# Fitting an antibody to a PilZ domain

The site on this PilZ domain-containing protein from Bacillales mixes aromatic and positively charged side chains with exposed backbone. A binder has to cover greasy surface while finding partners for the polar groups it takes out of water.

Target sequence: MDDSSRKEPFRYVMNQPIECWLELPAGNSGPGAGKLTEGVLLDLSRSGCKVRTSLNLRFTAGDTKLIIHFQLAEDKLQFEGSVRWGWMFGLGQFQYGIRLDLQEAEEEHLLRELEIWTNTRRAQGL

Starting antibody Fv: VH: EVQLVQSGAEVKKPGESLKISCKGSGYTFTDHDFGWVRQMPGKGLEWMGFIFPDQGFTNYAPSFQGQVTISADKSISTAYLQWSSLKASDTAMYYCARIDGDFLDMTIDSWGQGTLVTVSS VL: DIQMTQSPSSLSASVGDRVTITCRASQSFSSVLAWYQQKPGKAPKLLIYANDKLQSGVPSRFSGSGSGTDFTLTISSLQPEDFATYYCQQFSFESMTFGQGTKVEIK

Predicted starting complex, target first:
């Protein structure tokens, strides 16, 4: 079945992962608080994403908040997110599912950048 | 349609090695994590661990760490579970599992038919 | 390292009964829980994901609820084909854990 809609994608899987950066808000505990840690964006939808990173959240309690930074197309994007799950990969790597806690304007901004990004991929035969 | 097809039933003796397989089709194999679930006779489901086939990284449940090896060959869309030395206590049904792993949940949305492994002296 | 405790371990009910199965987590780290149905000799089948969302193709008599540590699967009007064992499953950092199962028998 071909994808028949590009205006309202459910989830984009990143065949070539996109670089991102993760930080814990000031005042949080645990490794990496107050620092940007490099990661890669593995998939993305209008309300969440999956990332891989060396940022270890194993010792943080409860629903961990973080800030994710990435760029799909024209604008750098920065969103608050909530970690929903995580798995430890080998070699000190972790994979996390993150809900993006978006206000309406942020969601609109993400959707515009997603549209540009998907159009660029189509033009490149992707 | 997503299909997970496992290798056939095995009858083995203690100390023998074994590698069972699960071939995925109807989706992009490297887009999903791939797990294994044990069900001992008359018992419930036990999570064994998973592999992310694109990178080959694995995670094992604590009780299975060092007891089995999970691997994958992405060129043929196949995941594997293997033992270097089987024990009678490894007698069980083994299911492979496709994990639907986005930001919201980590659930098993497709299961293989199961591979019965019988280890008896 | 979250433990999931299901109750009851088994139950018998009549066709048409409302059946409730509970799952209790030892800790409250995730609101994401799934329910599976397994019939004898068959692989499990996903019923409910994300606590309360119905998987495609699953009859609407099945529903999930709960948060924190207490989760419930409800069958609003039990049918003969609902004769099975039901498992809850959660995930947290580093683990995925099943409950021990609840066997539903039709009286």
């Amino acid at each position: 079945m071909d994808d028949s809609s590009r205006k309202e994608p459910f989830r984009y899987v990143m065949n070539q992962p996109i670089e991102c950066w993760l930080e814990l808000p000031a005042g949080n505990s645990g490794p990496g608080a107050g620092k940007l840690t490099e990661g890669v964006l593995l998939d993305l939808s209008r309300s969440g994403c999956k990332v891989r990173t060396s940022l270890n959240l194993r010792f943080t309690a409860g629903d961990t908040k973080l800030i994710i930074h990435f760029q799909l197309a024209e604008d750098k994007l920065q969103f608050e997110g909530s970690v929903r799950w995580g798995w430890m990969f080998g070699l000190g790597q972790f994979q996390y599912g993150i809900r993006l806690d978006l206000q309406e304007a942020e969601e609109e901004h993400l959707l515009r950048e997603l549209e540009i990004w998907t159009n660029t991929r189509r033009a490149q035969g992707l | 349609e997503v299909q997970l097809v496992q290798s056939g039933a095995e009858v083995k003796k203690p100390g023998e090695s074994l590698k069972i397989s699960c071939k995925g089709s109807g989706y992009t194999f490297t887009d999903h994590d791939f797990g294994w679930v044990r069900q001992m006779p008359g018992k419930g489901l036990e999570w064994m661990g998973f592999i992310f086939p694109d990178q080959g990284f694995t995670n094992y449940a604590p009780s299975f760490q060092g007891q089995v090896t999970i691997s994958a060959d992405k060129s043929i869309s196949t995941a594997y579970l293997q033992w270097s030395s089987l024990k009678a206590s490894d007698t069980a049904m083994y299911y492979c599992a496709r994990i639907d792993g986005d930001f919201l949940d980590m659930t098993i949305d497709s299961w293989g038919q199961g591979t019965l492994v019988t280890v008896s002296s | 390292d979250i433990q999931m405790t299901q109750s009851p371990s088994s139950l018998s009910a009549s066709v048409g009964d409302r059946v409730t199965i509970t799952c209790r987590a030892s800790q409250s780290f995730s609101s994401v829980l799934a329910w599976y149905q397994q019939k004898p000799g068959k692989a499990p089948k996903l019923l409910i994901y994300a606590n309360d969302k119905l998987q495609s193709g699953v009859p609407s008599r099945f529903s999930g609820s709960g948060s924190g540590t207490d989760f419930t699967l409800t069958i609003s009007s039990l049918q003969p084909e609902d004769f099975a064992t039901y498992y809850c499953q959660q995930f947290s950092f580093e683990s995925m854990t099943f409950g021990q199962g609840t066997k539903v028998e039709i009286k």

All structures and binding effects described here come from prediction, not measurement. Antibody residues carry HC (heavy chain) or LC (light chain) and are numbered sequentially along each chain; unprefixed residues belong to the target. Each candidate is built on and compared with the template, the best design so far. The first template is the starting antibody, which cannot be placed reliably on the target.

## HC F103S

Against this target, the HC F103S variant is a better predicted binder than the template, and replaces it. The complex now has a defined pose, with the backbone of HC Ser103, in CDR-H3, hydrogen-bonded to Trp85. Since that bond does not use the hydroxyl, the benefit may come from removing a ring too bulky to let the loop settle.

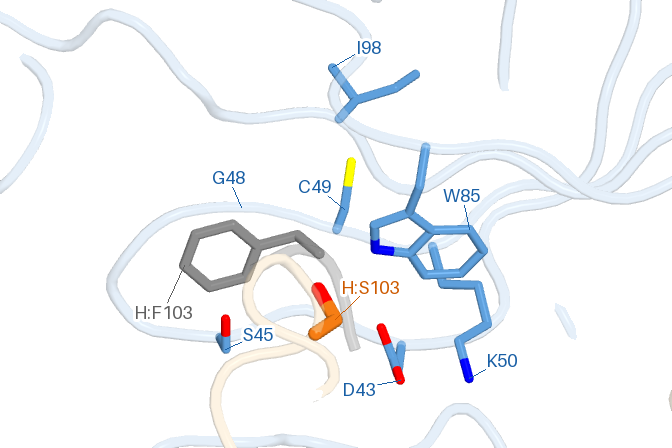
HC F103S near Gly48, Cys49 and Trp85, with the old side chain gray, the new one orange and target residues blue. Dashes in these pictures mark polar contacts in a single prediction; the text follows the consensus of the predictions, so the two can differ.

## HC Q55D/D102E

If the antibody undergoes HC Q55D/D102E, its complex is predicted to form less readily. In the template, HC Gln55 in CDR-H2 hydrogen-bonds to the Met14 backbone, and HC Asp102 to Ser47. The candidate has no reliable pose and is dropped. Aspartate cannot donate a hydrogen bond as glutamine can, but either mutation could be responsible.

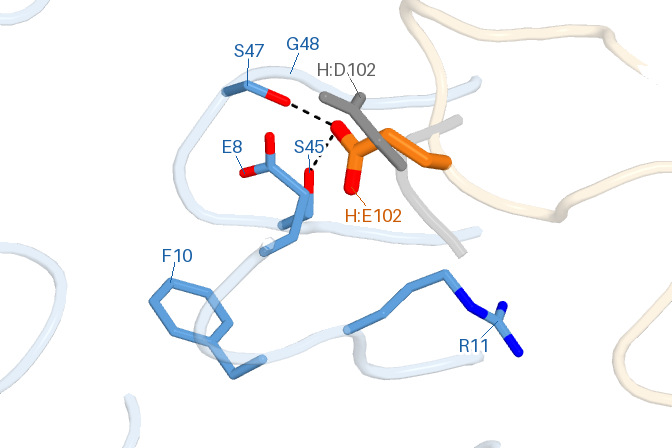
HC D102E near Arg11, Ser45 and Ser47.

## HC D102E/LC F93R

The HC D102E/LC F93R variant is expected to bind on par with the template, which stays. HC Glu102 reaches Ser45 as well as Ser47. In CDR-L3, LC Phe93 lies against Arg58, Gly86 and Tyr96, whereas LC Arg93 meets Trp85 and hydrogen-bonds to the backbones of Gly62, Arg84 and Gly86. Losses elsewhere, including the bond from LC Glu94 to Gly86, may cancel these gains.

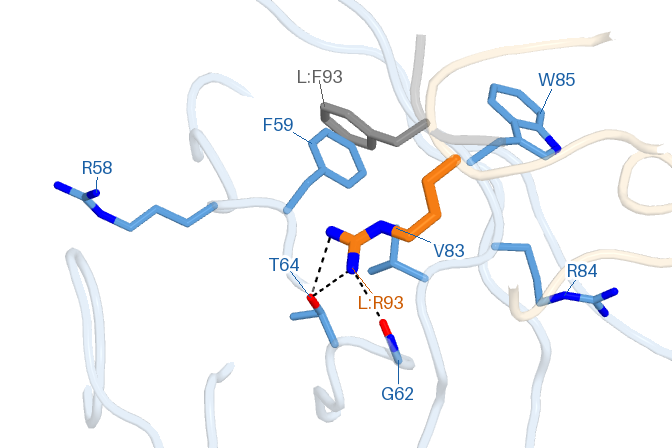
LC F93R near Gly62, Arg84 and Trp85.

## HC H32Y/D33L

The computed effect of HC H32Y/D33L on binding is about neutral, and neither mutation is kept. In CDR-H1, HC His32 only grazes Arg11, and HC Tyr32 finds no lasting partner. HC Leu33 exchanges the aspartate's salt bridges with Arg11 and Lys50 for contact with Trp87, while a shifted pose brings CDR-H2 onto Phe89. Nonpolar packing apparently makes up for the lost charge pairs.

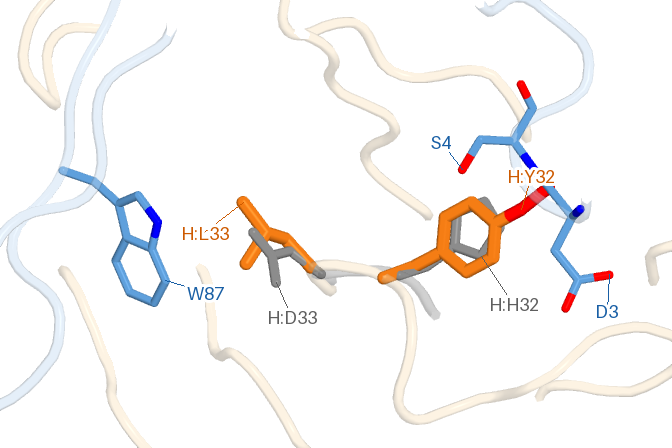
HC H32Y/D33L near Asp3, Ser4 and Trp87, with the old binder laid onto the new pose.

## LC E94L

With LC E94L installed, the antibody is predicted to be an inferior binder, so the template stands. LC Glu94 shares a main-chain hydrogen bond with Gly86, while the leucine variant cannot be placed with confidence. Leucine could in principle make the same bond, so this contact does not explain the loss.

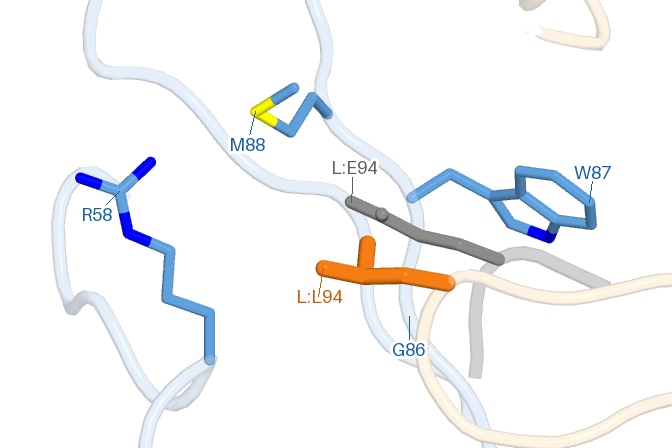
LC E94L near Gly86, Trp87 and Met88.

## HC D54G

Toward the target, the HC D54G variant is modelled as a worse binder than the template and is discarded. HC Asp54 rests against Val13, and with glycine the pose becomes uncertain. Glycine removes the side chain and frees the backbone, either of which might unsettle CDR-H2.

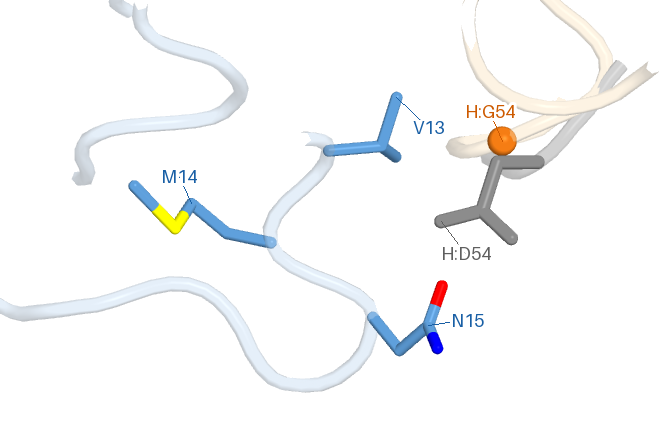
HC D54G near Val13, Met14 and Asn15, with the variant laid onto the template's pose.

## HC M106K

If the antibody acquires HC M106K, its complex is expected to form about as readily, and the template is unchanged. Both side chains lean on Trp85, lysine plausibly through its hydrocarbon stem, but HC Lys106 also brings a positive charge close to Lys50. The pose shifts, and HC Asp100 gains a salt bridge with Lys7 as HC Asp33 loses those with Arg11 and Lys50.

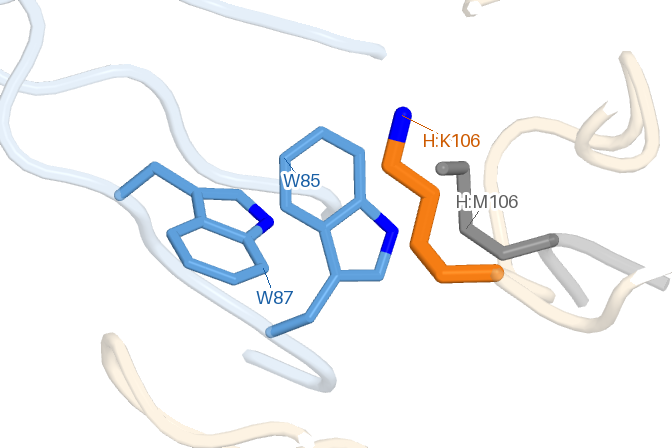
HC M106K beside Trp85 and Trp87.

## HC D33Y/L104D

The HC D33Y/L104D variant is predicted to bind more strongly than the template, and both mutations are carried forward. HC Tyr33 gives up the salt bridges to Arg11 and Lys50, covers Trp87 and Met88, and hydrogen-bonds to the Met88 backbone. HC Leu104 sits among residues that include Arg84 and Arg99; its replacement, HC Asp104, pairs with Arg11.

The pose shifts, bringing HC Trp47 onto Trp87 and HC Phe52 onto Phe89. Tyrosine offers a hydrogen bond that the earlier leucine could not, and an acid suits a basic neighborhood, but neither mutation can be credited alone.

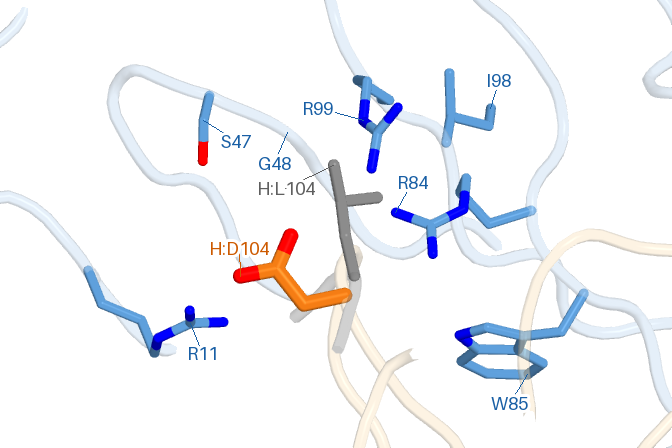
HC L104D near Arg11, Arg84 and Arg99.

## HC S103I

The predicted effect of HC S103I on binding is strongly detrimental, so serine stays. HC Ser103 nestles against Gly48 and Cys49, while HC Ile103 contacts Gly48, Gly97 and Arg99 in an altered pose. Salt bridges appear with Arg6 and Lys7, but HC Tyr33 and HC Phe57 lose Met88. Together with the original phenylalanine, this suggests that a large side chain here displaces the rest of the interface.

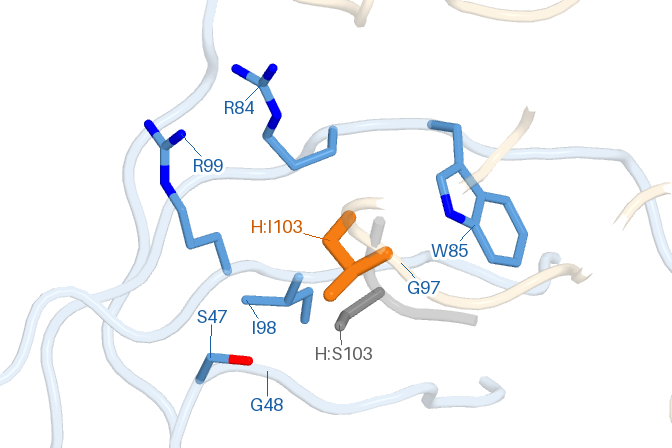
HC S103I near Gly48, Gly97 and Arg99.

## HC F52G

With HC F52G installed, the antibody is an inferior binder in the model, and phenylalanine is retained. The ring of HC Phe52 lies against Phe89, whereas glycine makes no persistent contact. HC Tyr33 also loses its hold on Met88. A new salt bridge between HC Asp104 and Arg84 seems insufficient to repay the lost packing.

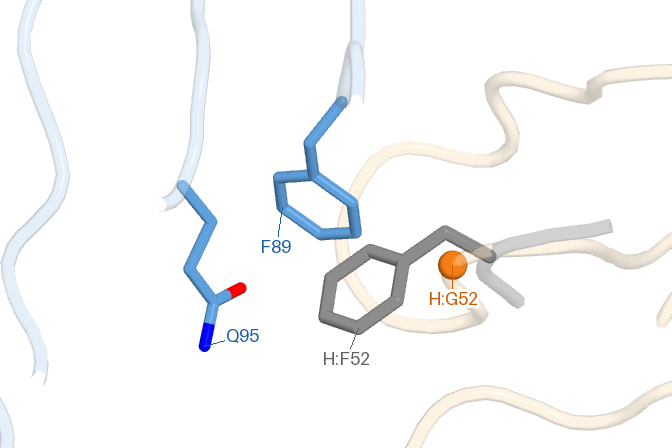
HC F52G near Phe89 and Gln95.

## HC Q55I

For this target, the HC Q55I variant is predicted to be about as good a binder as the template, and is not adopted. HC Gln55 now touches Phe89, and isoleucine extends that contact to Gly90 and Leu91. LC Phe93 gains a backbone bond with Met88, but HC Ile99 leaves Trp87. Wider local contact need not improve the whole interface.

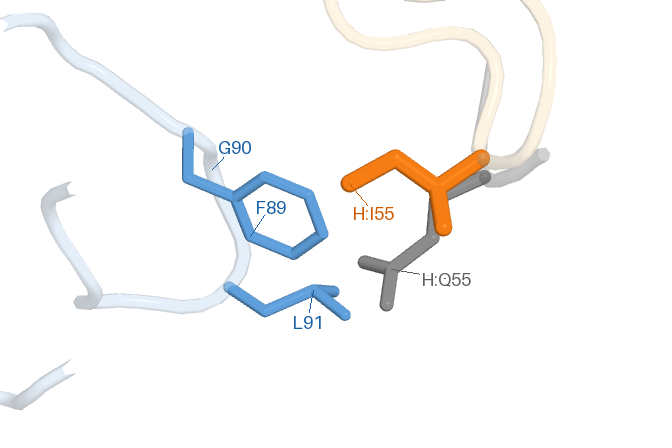
HC Q55I beside Phe89, Gly90 and Leu91.

## HC S103R/LC F91D

If the antibody undergoes HC S103R/LC F91D, its complex is predicted to form far less readily. No dependable pose emerges, and the candidate is dropped. Arginine probably crowds the spot that HC Ser103 occupies beside Gly48 and Cys49, while aspartate puts a charge where the ring of LC Phe91 meets Trp87. Their shares of the damage cannot be separated.

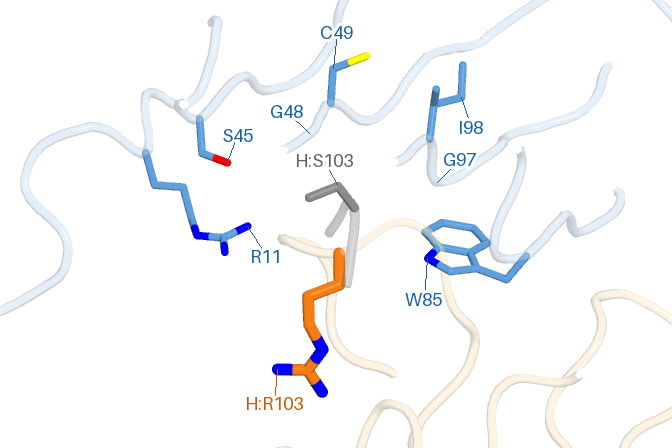
HC S103R near Gly48, Cys49 and Trp85, with the variant laid onto the template's pose.

## LC F93R/E94Q

The LC F93R/E94Q variant is expected to bind far more strongly than the template, and takes its place. LC Arg93 trades the phenylalanine's contacts with Leu57, Gly86 and Tyr96 for a hydrogen bond to the Phe59 backbone and contact with Thr60. Where LC Glu94 simply touches Met88, LC Gln94 lies against both Trp87 and Met88 and bonds to the latter's backbone. Elsewhere, CDR-H1 gains Asp3 and HC Asp102 loses Arg11.

Both new side chains can donate hydrogen bonds, which may suit exposed backbone carbonyls. The earlier candidate containing LC F93R was neutral, but its template and partner mutation differed, so credit here goes to the pair.

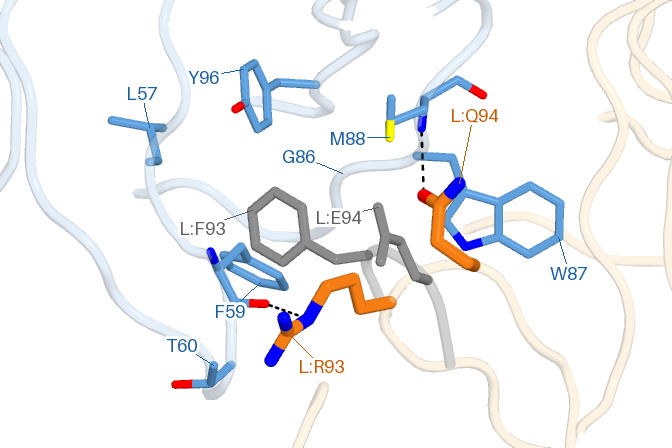
LC F93R/E94Q near Phe59, Thr60, Trp87 and Met88.

## LC F29W/M96V

The modelled effect of LC F29W/M96V on binding is roughly neutral, leaving the template in place. In CDR-L1, LC Phe29 spans Phe59, Thr60 and Ala61 and shares a backbone bond with Gly62; the larger tryptophan keeps only Phe59. LC Val96 touches Trp87 as methionine does. The shifted pose loses CDR-H1 contacts with Asp3, perhaps offset by new ones with Trp85 and Trp87.

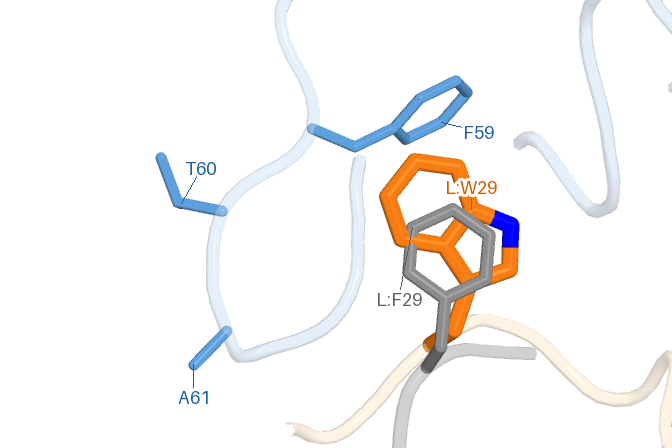
LC F29W beside Phe59, Thr60 and Ala61.

## HC F50L/LC R93T

With HC F50L/LC R93T installed, the antibody is predicted to be a far inferior binder and is set aside. HC Leu50 preserves the phenylalanine's contact with Trp87. LC Thr93, however, loses the arginine's bond to Phe59 and merely brushes the target, and HC Tyr33 loses its bonds to the Trp87 and Met88 backbones. Threonine may be too short, although the smaller HC Leu50 could also contribute.

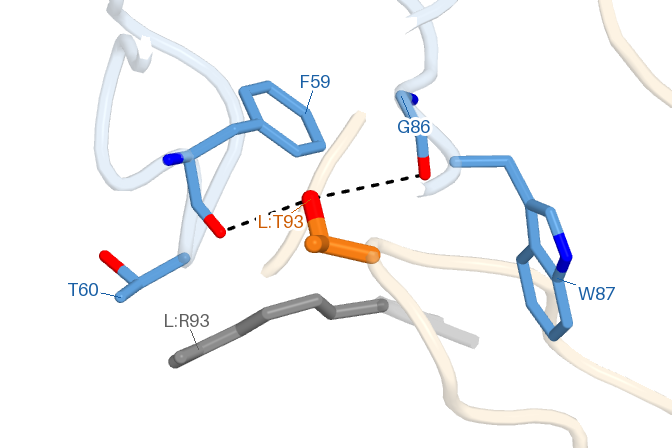
LC R93T near Phe59, Thr60 and Trp87.

## HC T107S/LC Q94D

Against the target, the HC T107S/LC Q94D variant is a far worse predicted binder than the template, which is kept. HC Thr107 hydrogen-bonds to Arg6, and serine to Lys7 instead. LC Asp94 makes a main-chain bond with Gly86 but lacks the glutamine's grip on Trp87 and Met88. The pose moves, gaining CDR-H3 salt bridges and losing contacts with Asp3. Loss of the amide donor is a plausible cause, though it is not tested alone.

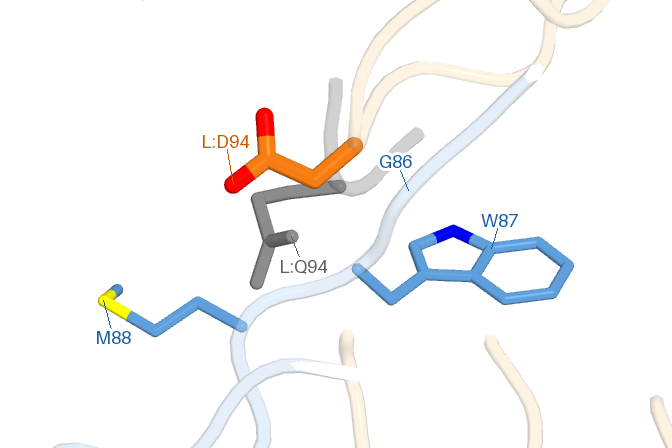
LC Q94D near Gly86, Trp87 and Met88.

## HC F57H

If the antibody takes on HC F57H, its complex is expected to form far less readily, so the mutation is rejected. HC Phe57 covers Met88, Phe89 and Gly90, while histidine meets Trp87 and Phe89 in a shifted pose that costs CDR-H1 contacts with Asp3. The smaller, more polar ring probably matches this nonpolar stretch less well.

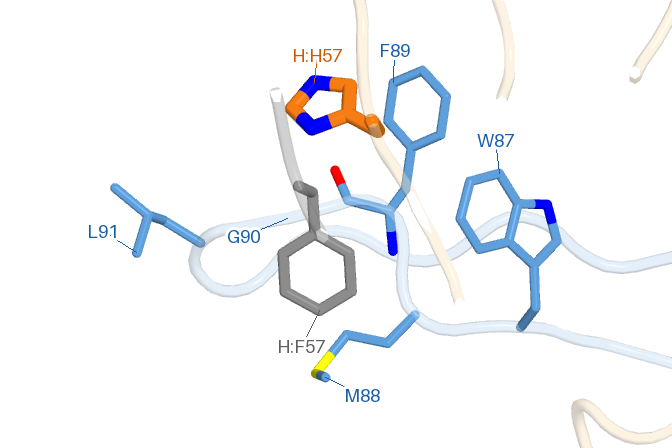
HC F57H near Trp87, Met88, Phe89 and Gly90.

## The resulting design: HC D33Y/F103S/L104D and LC F93R/E94Q

The best design overall carries HC D33Y/F103S/L104D and LC F93R/E94Q. It is predicted to bind far better than the starting antibody, and its interface is modelled with confidence.

Final sequence: VH: EVQLVQSGAEVKKPGESLKISCKGSGYTFTDHYFGWVRQMPGKGLEWMGFIFPDQGFTNYAPSFQGQVTISADKSISTAYLQWSSLKASDTAMYYCARIDGDSDDMTIDSWGQGTLVTVSS VL: DIQMTQSPSSLSASVGDRVTITCRASQSFSSVLAWYQQKPGKAPKLLIYANDKLQSGVPSRFSGSGSGTDFTLTISSLQPEDFATYYCQQFSRQSMTFGQGTKVEIK

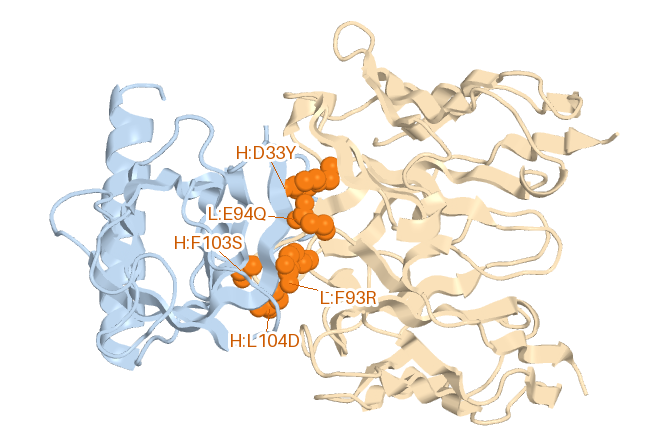
The whole final complex, with the target pale blue, the binder pale orange and side chains that differ from the start as orange spheres.

## What this target wants from a binder

The predictions favor aromatic and nonpolar cover for the strand from Trp85 to Phe89. HC Tyr33, HC Trp47 and HC Phe50 gather around Trp87, HC Phe52 and HC Phe57 meet Phe89, and HC Met106 and LC Phe91 lie against Trp85.

They also favor side chains that can donate hydrogen bonds to the target's backbone: HC Tyr33 and LC Gln94 at Met88, and LC Arg93 at Phe59, though each arrives in a paired mutation. In CDR-H3, the clearest preference is for a small residue, HC Ser103, beside Gly48 and Cys49. Nearby, HC Asp102 and HC Asp105 pair with Arg6. HC Asp104 has no steady contact in the final model, so its own value is uncertain.

The predictions argue against bulk in place of HC Ser103, glycine for HC Phe52, and histidine for HC Phe57. Leucine fares poorly at LC position 94, and paired mutations cast doubt on aspartate there and on threonine at LC position 93. Extra salt bridges appear to be a poor bargain when they cost the packing and backbone bonds around Met88.